The starting design was a nanobody (VHH) modelled against the bacterial Killer protein. Every structure and outcome described here was computed, and none was measured.

Target sequence: MIKSFKHKGLRKFFETGSVSGIQPGHKQKLRIRLIALDTATCIEDMNTPGWRLHSLKGDRQGLWAIDVNRNWRIVFEFKDGNAYIVDYEDYH

Starting design: QLQLVETGGGLVKPGGSLRLSCVVSGFSVSSYIMAWVRQAPGKELEWVSSIKASIGRTYYEDSVKGRFTISTDNAKNTLYLQMSSLKPEDTAVYYCARFDLKSDDGDFDHWGQGTQVTVSS

Structure prediction before any mutation:
């Protein structure tokens, strides 16, 4: 279950459907990825092949990432069936 | 063979109600995230509602929240969308879709043929 967001625009999108704080063209991809994250009971539930689930390293150790597209990803902490500090970022 | 078949569409007046059904074969509706997605004439596909029946979680697009109810009947392997307080902007073809988290592209992998809903005076 998603317990917290770092990205305010992503939180508003998940809670209200407003696209004002996200890339509007990502709306469908973000919806299904967030629903999958909110329904996940273990990290393996996020292991959809095209999403390229991986753990981050260095200063971001303890975080996971999945792709939205070639340039954007969702980043989150996952512990005991819950997702925390869910973020949405451009990463090249 | 996987099959999703939508029924229950039709013509209804504003403020009216319809119940859409999606009869599924080849997999269990309770094993997947199931969704209703609609397409109005000349518009892009719009996600409407999703359910993960195994954990009892439901999700709604903000514009339909409080008016539409998604549910399943696991014994009949059927997904439903109860629509009430219908508006002209709800006019669309409604598709039943399955999301498989183990699929290759991380998107809906199977779709029904759609059922037309028309809300008009």
């Amino acid at each position: 279950m998603i317990k917290s967001f770092k990205h305010k625009g992503l939180r508003k999108f998940f809670e209200t459907g407003s696209v004002s704080g996200i890339q509007p063209g990502h709306k469908q991809k973000l919806r299904i990825r967030l629903i999958a994250l909110d329904t996940a009971t273990c990290i393996e539930d996020m292991n959809t092949p095209g999403w390229r689930l991986h753990s981050l390293k260095g200063d971001r150790q303890g975080l996971w990432a999945i792709d939205v597209n070639r340039n954007w990803r969702i980043v989150f902490e996952f512990k005991d069936g819950n997702a925390y500090i869910v973020d949405y970022e451009d990463y090249h | 063979q996987l099959q999703l078949v939508e029924t229950g569409g039709g013509l209804v007046k504003p403020g009216g109600s319809l119940r859409l059904s999606c009869v599924v074969s080849g997999f269990s509706v309770s094993s997947y995230i199931m969704a209703w997605v609609r397409q109005a004439p000349g518009k892009e596909l719009e996600w409407v509602s999703s359910i993960k029946a195994s954990i009892g979680r439901t999700y709604y697009e903000d514009s339909v929240k409080g008016r539409f109810t998604i549910s399943t009947d696991n014994a009949k392997n059927t997904l439903y969308l109860q629509m009430s307080s219908l508006k002209p902007e709800d006019t669309a073809v409604y598709y039943c879709a399955r999301f498989d988290l183990k699929s290759d592209d991380g998107d809906f992998d199977h779709w029904g043929q759609g059922t037309q809903v028309t809300v008009s005076s």

Residues are numbered sequentially along each chain, without an antibody numbering scheme. The nanobody lay across a helical stretch of the target. From CDR2, Y59 rested against target F14, I35, D38 and T39 and hydrogen-bonded to D38. Binder R57 formed a salt bridge with that same aspartate and touched target M1, while binder K52 and I55 leaned on target T39. I33 of CDR1 and W47 of the framework covered target I35, and framework E61 paired with target R31. From CDR3, F99 met target I32 and W51, L101 met target A36 and W51, and the backbone of D104 bonded to that of target G50. This design was the first template, the best design so far on which each variant was built.

The first variant combined K to S at position 52 with K to I at position 102. Of the two designs, the template was predicted to be by far the better binder. Binder K52 had rested on target T39, whereas K102 had only grazed target P49. The variant could not be placed reliably on the target. Serine may have been too short to reach T39, but the effects of the two mutations could not be separated.

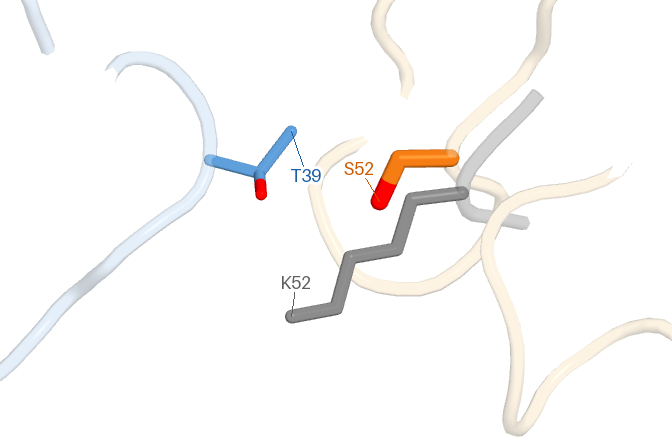
K to S at binder position 52, with the old side chain in gray, the new one in orange and target T39 in blue. Dashes in these pictures mark polar contacts in a single prediction; the text follows the consensus of the predictions, so the two can differ.

I to L at position 55 appeared inconsequential for predicted binding, and the template was kept. Both side chains sat against target T39. Isoleucine and leucine are equal in size and differ in branching, which this CDR2 contact seemed not to distinguish.

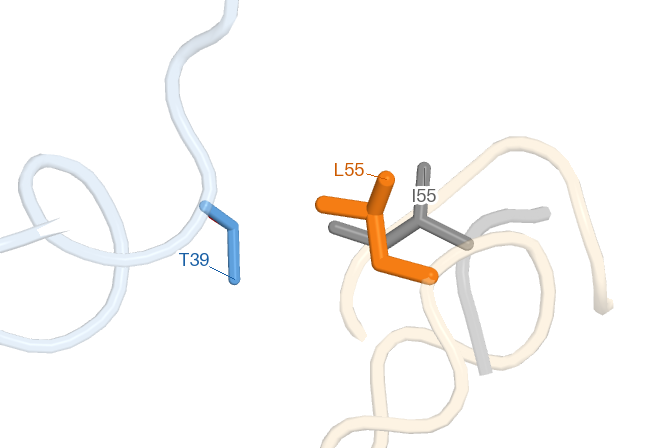
I to L at binder position 55, beside target T39.

With F to Y at position 108, computed binding strength was higher than for the template, and this variant replaced it. In CDR3, phenylalanine had only brushed target I32, while tyrosine settled against it. Binder L101 also gained contact with target D45. Tyrosine keeps an aromatic face suited to an aliphatic partner, and its added hydroxyl may have shifted the ring into a closer fit.

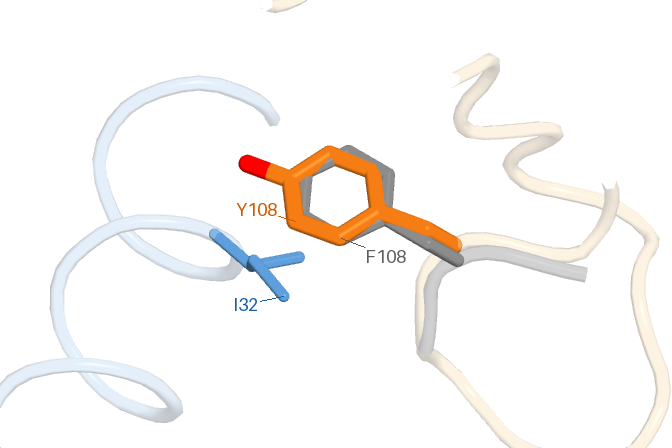
F to Y at binder position 108, beside target I32.

The sequence containing D to G at position 105 was predicted to bind far more loosely. The aspartate, in CDR3, had no lasting contact with the target, and glycine gained a backbone hydrogen bond to target P49. However, hydrogen bonds were lost between binder D104 and target G50, binder G106 and target W51, and binder R57 and the backbone of target D38. Glycine allows backbone shapes that other residues resist, and on this template the rearrangement seemed to cost more than it returned.

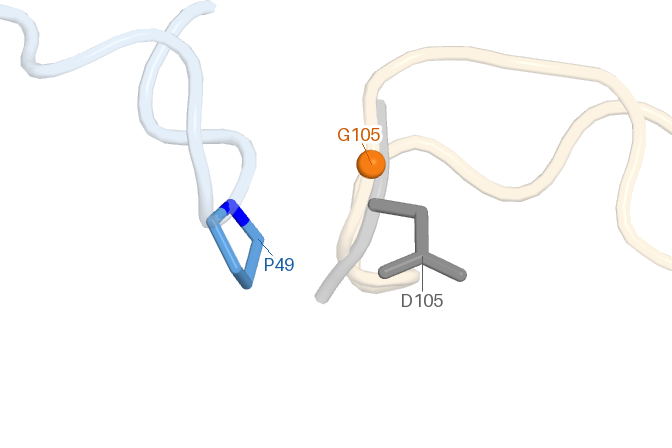
D to G at binder position 105, beside target P49.

Between the template and a variant with S to Q at position 103, the predictions favored the template by a wide margin. Both residues only skimmed target T48 and P49. Binder D105 gained a salt bridge with target R33 and a backbone hydrogen bond to target W51, but binder L101 left target D45, and the bonds from binder G106 to target W51 and binder R57 to the target D38 backbone disappeared. The longer side chain may have acted indirectly, by reshaping CDR3.

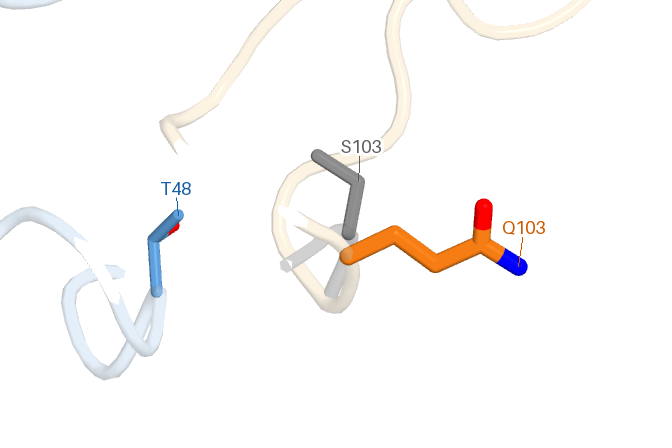
S to Q at binder position 103, beside target T48.

G to P at position 106 appeared highly detrimental to modelled binding. The glycine backbone had hydrogen-bonded to target W51. Proline instead pressed against target T48 and W51, and binder L101 lost contact with target D45. Proline has no amide hydrogen and restricts the backbone, so the new packing probably came at the expense of a useful loop shape.

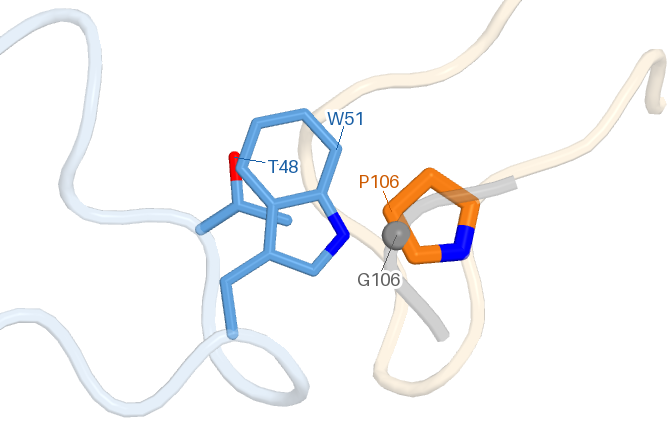
G to P at binder position 106, with target T48 and W51.

For D to R at position 107, predicted binding strength was lower than for the template. Aspartate had lightly touched target I32, and arginine found no stable partner. Binder D105 gained bonds to target R33 and P49, but binder D104 and G106 lost their backbone bonds to target G50 and W51, and binder L101 left target D45. As with the mutation at position 103, a new salt bridge did not appear to make up for a disturbed loop.

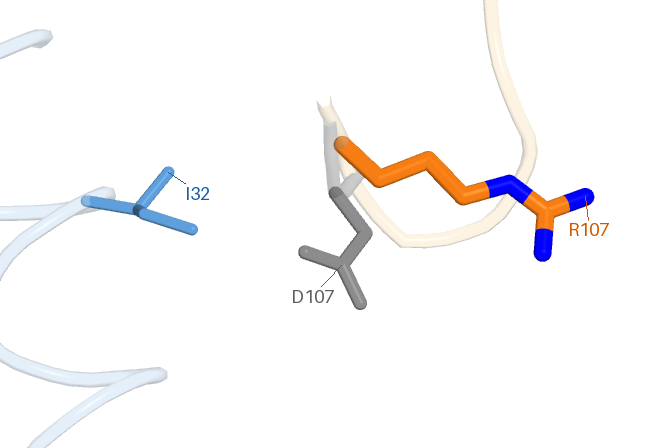
D to R at binder position 107, beside target I32.

The sequence containing both I to L at position 55 and D to P at position 104 was computed to bind more tightly, and it became the template. Leucine preserved the contact with target T39. Proline gave up the backbone bond to target G50 and lay only lightly against target P49 and G50, so the contacts did not explain the gain. The leucine had been neutral alone, which hinted that proline helped in this setting, perhaps by stiffening CDR3, although that comparison came from an earlier template.

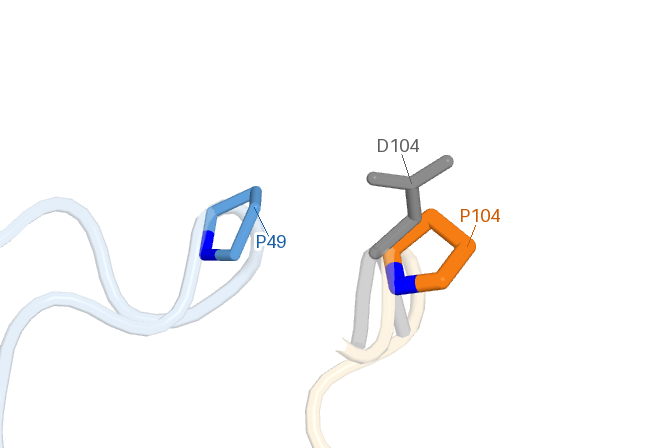
D to P at binder position 104, beside target P49.

The next variant carried S to D at position 30, D to G at position 105 and D to T at position 107. Of the two designs, the template was the better predicted binder. Position 30, in CDR1, had no persistent target contact before or after, and binder T107 lost the aspartate's faint touch on target I32. Binder G105 made backbone bonds to target P49 and W51, while binder G106 lost its bond to W51 and binder I33 came away from target A36.

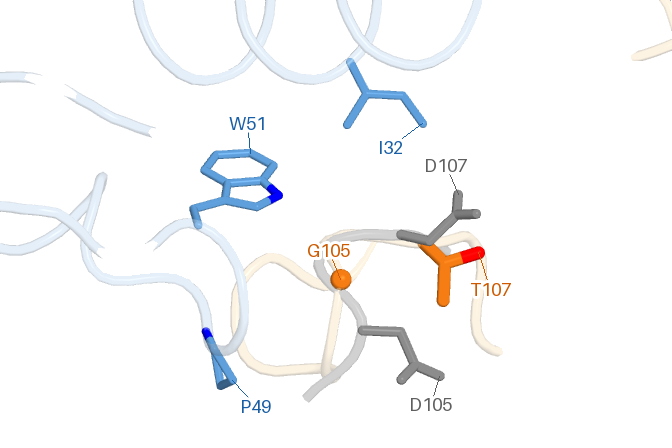
D to G at binder position 105 and D to T at position 107, with target I32, P49 and W51.

S to D at position 30 together with D to G at position 105 appeared detrimental to computed binding. Binder G105 again bonded to target P49 and took over the bond to target W51 from binder G106. Binder I33 again left target A36, although binder L101 gained packing against target A36 and W51. The threonine of the previous variant was therefore not needed for a decline.

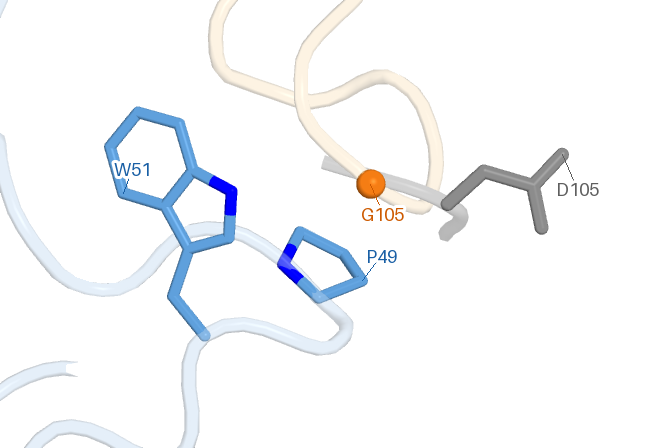
D to G at binder position 105, with target P49 and W51.

With L to Y at position 55 and Y to W at position 59, expected binding strength was far below that of the template. Binder L55 had touched target T39, and binder Y59 had fitted among target F14, I35, D38 and T39. No dependable binding arrangement emerged for the variant. Enlarging both residues may have crowded CDR2, and tryptophan lacks tyrosine's hydroxyl, but neither mutation was tested alone.

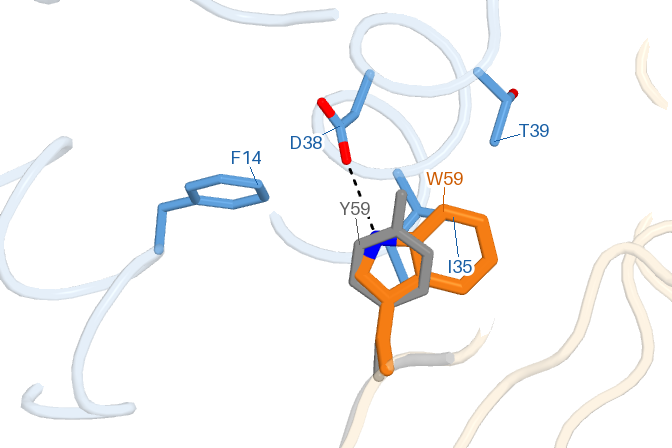
Y to W at binder position 59, with target F14, I35, D38 and T39.

The sequence containing K to R at position 52, S to L at position 103 and D to W at position 107 was predicted to bind much more loosely. Arginine still reached target T39, leucine only grazed target T48 and P49, and tryptophan found no steady partner. Binder L101 gained packing and binder D105 paired with target R33, yet binder I33 lost target I35 and A36, and framework L45 lost a backbone bond to target Q28. The combined bulk may have shifted the nanobody on the helix.

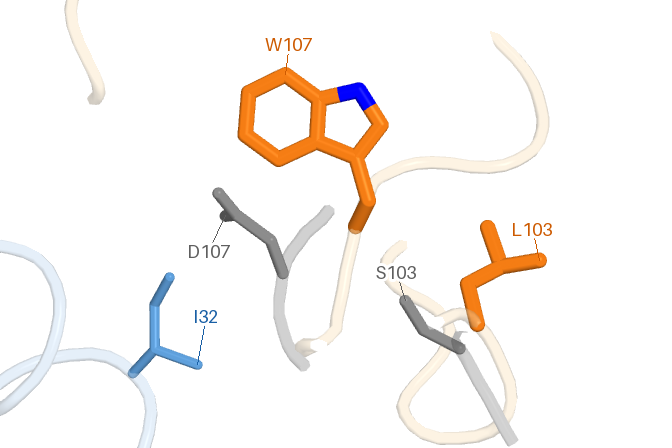
S to L at binder position 103 and D to W at position 107, with target I32.

Compared with a variant carrying F to Y at position 99 and K to Y at position 102, the template was the better modelled binder. Binder Y99 covered target I32 and W51 as phenylalanine had, and binder Y102 stayed at the fringe of target P49. The new side chains thus added no evident contact, while binder G106 lost its backbone bond to target W51, a possible contributor to the decline.

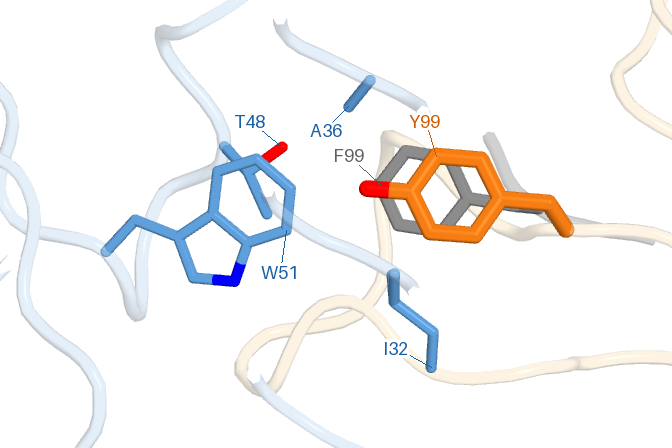
F to Y at binder position 99, with target I32, A36, T48 and W51.

The combination of L to Q at position 55, F to L at position 99 and D to G at position 105 appeared beneficial to predicted binding and was carried forward as the template. Glutamine kept the packing against target T39 and added a hydrogen bond to its backbone, which a leucine side chain cannot make. The smaller binder L99 held target I32 but released target W51, while binder L101 gained target A36 and W51. Binder G105 bonded to target P49 and W51, with the familiar losses at binder I33 and G106. Since this glycine had been unfavorable in earlier variants, its value probably depended on its companions, though no single mutation could be credited.

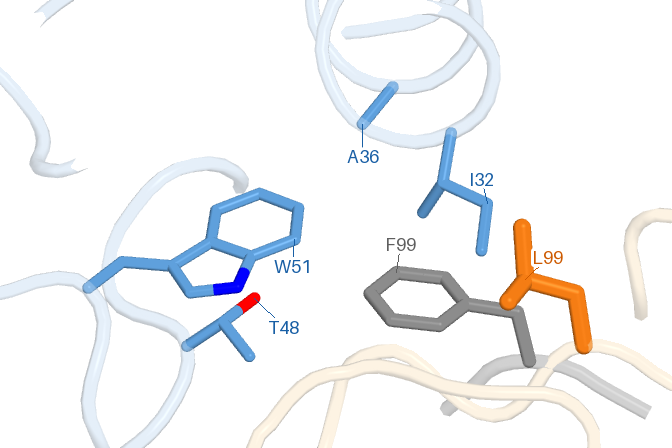
F to L at binder position 99, with target I32, A36, T48 and W51.

For P to D at position 104, computed binding strength seemed level with the template, so proline stayed. The restored aspartate brushed target P49 and G50 without recovering its original backbone bond. Whatever proline had offered earlier, it appeared dispensable in this version of the loop.

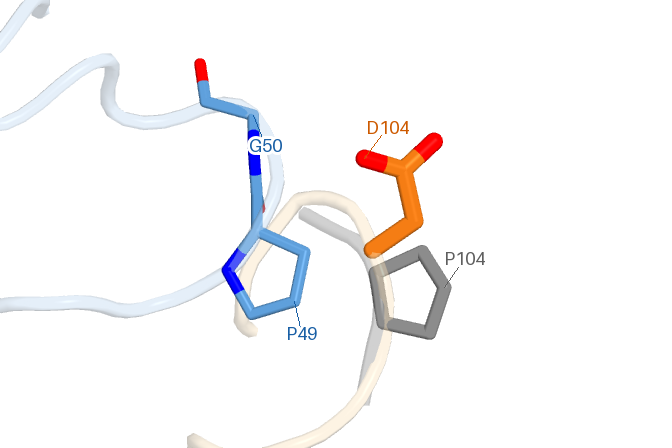
P to D at binder position 104, with target P49 and G50.

The sequence containing I to M at position 33, Y to H at position 59 and G to K at position 105 was expected to bind more loosely. Methionine kept target I35 and added T39. Histidine retained the hydrogen bond to target D38 but no longer reached F14 or T39, and lysine kept the backbone bond to target W51 while losing the one to P49. Binder Q55 also came off target T39. Gains elsewhere, including a salt bridge from binder E44 to target K27, apparently did not offset these losses.

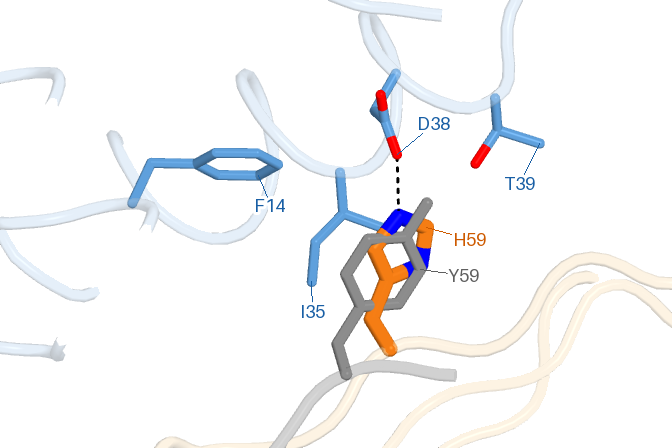
Y to H at binder position 59, with target F14, I35, D38 and T39.

The best design overall carried I to Q at position 55, F to L at position 99, D to P at position 104, D to G at position 105 and F to Y at position 108. It was predicted to bind far better than the starting design, with a confidently modelled interface.

Final design: QLQLVETGGGLVKPGGSLRLSCVVSGFSVSSYIMAWVRQAPGKELEWVSSIKASQGRTYYEDSVKGRFTISTDNAKNTLYLQMSSLKPEDTAVYYCARLDLKSPGGDYDHWGQGTQVTVSS

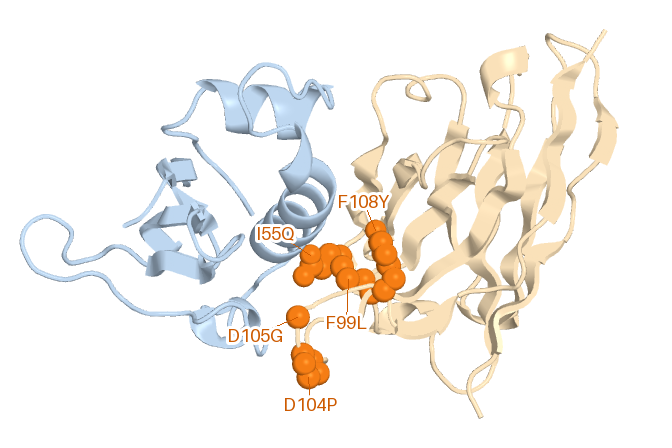
The whole final complex, with the target in pale blue, the binder in pale orange and the side chains that differ from the start as orange spheres.

Against this target, the predictions favored a binder that covered the nonpolar helix face and met the polar groups beside it. Target I35 was covered by hydrophobic binder I33 and W47, and target I32 by binder L99, while tyrosine was preferred to phenylalanine at binder position 108. Binder Y59 supplied both a broad ring and a hydrogen bond to target D38, whose charge was matched by binder R57. At target T39, the favored design offered a long lysine at position 52 and a hydrogen-bonding glutamine at position 55. The target loop from T48 to W51 was held by aliphatic binder L101 and by CDR3 backbone bonds, with glycine at binder position 105 favored only alongside Q55 and L99.

The predictions disfavored proline at binder position 106, larger residues at position 103, arginine at position 107, and every combination that replaced binder K52 or Y59. A salt bridge to target R33 appeared only in poorer variants, so a new contact was best judged together with whatever it displaced elsewhere in the interface.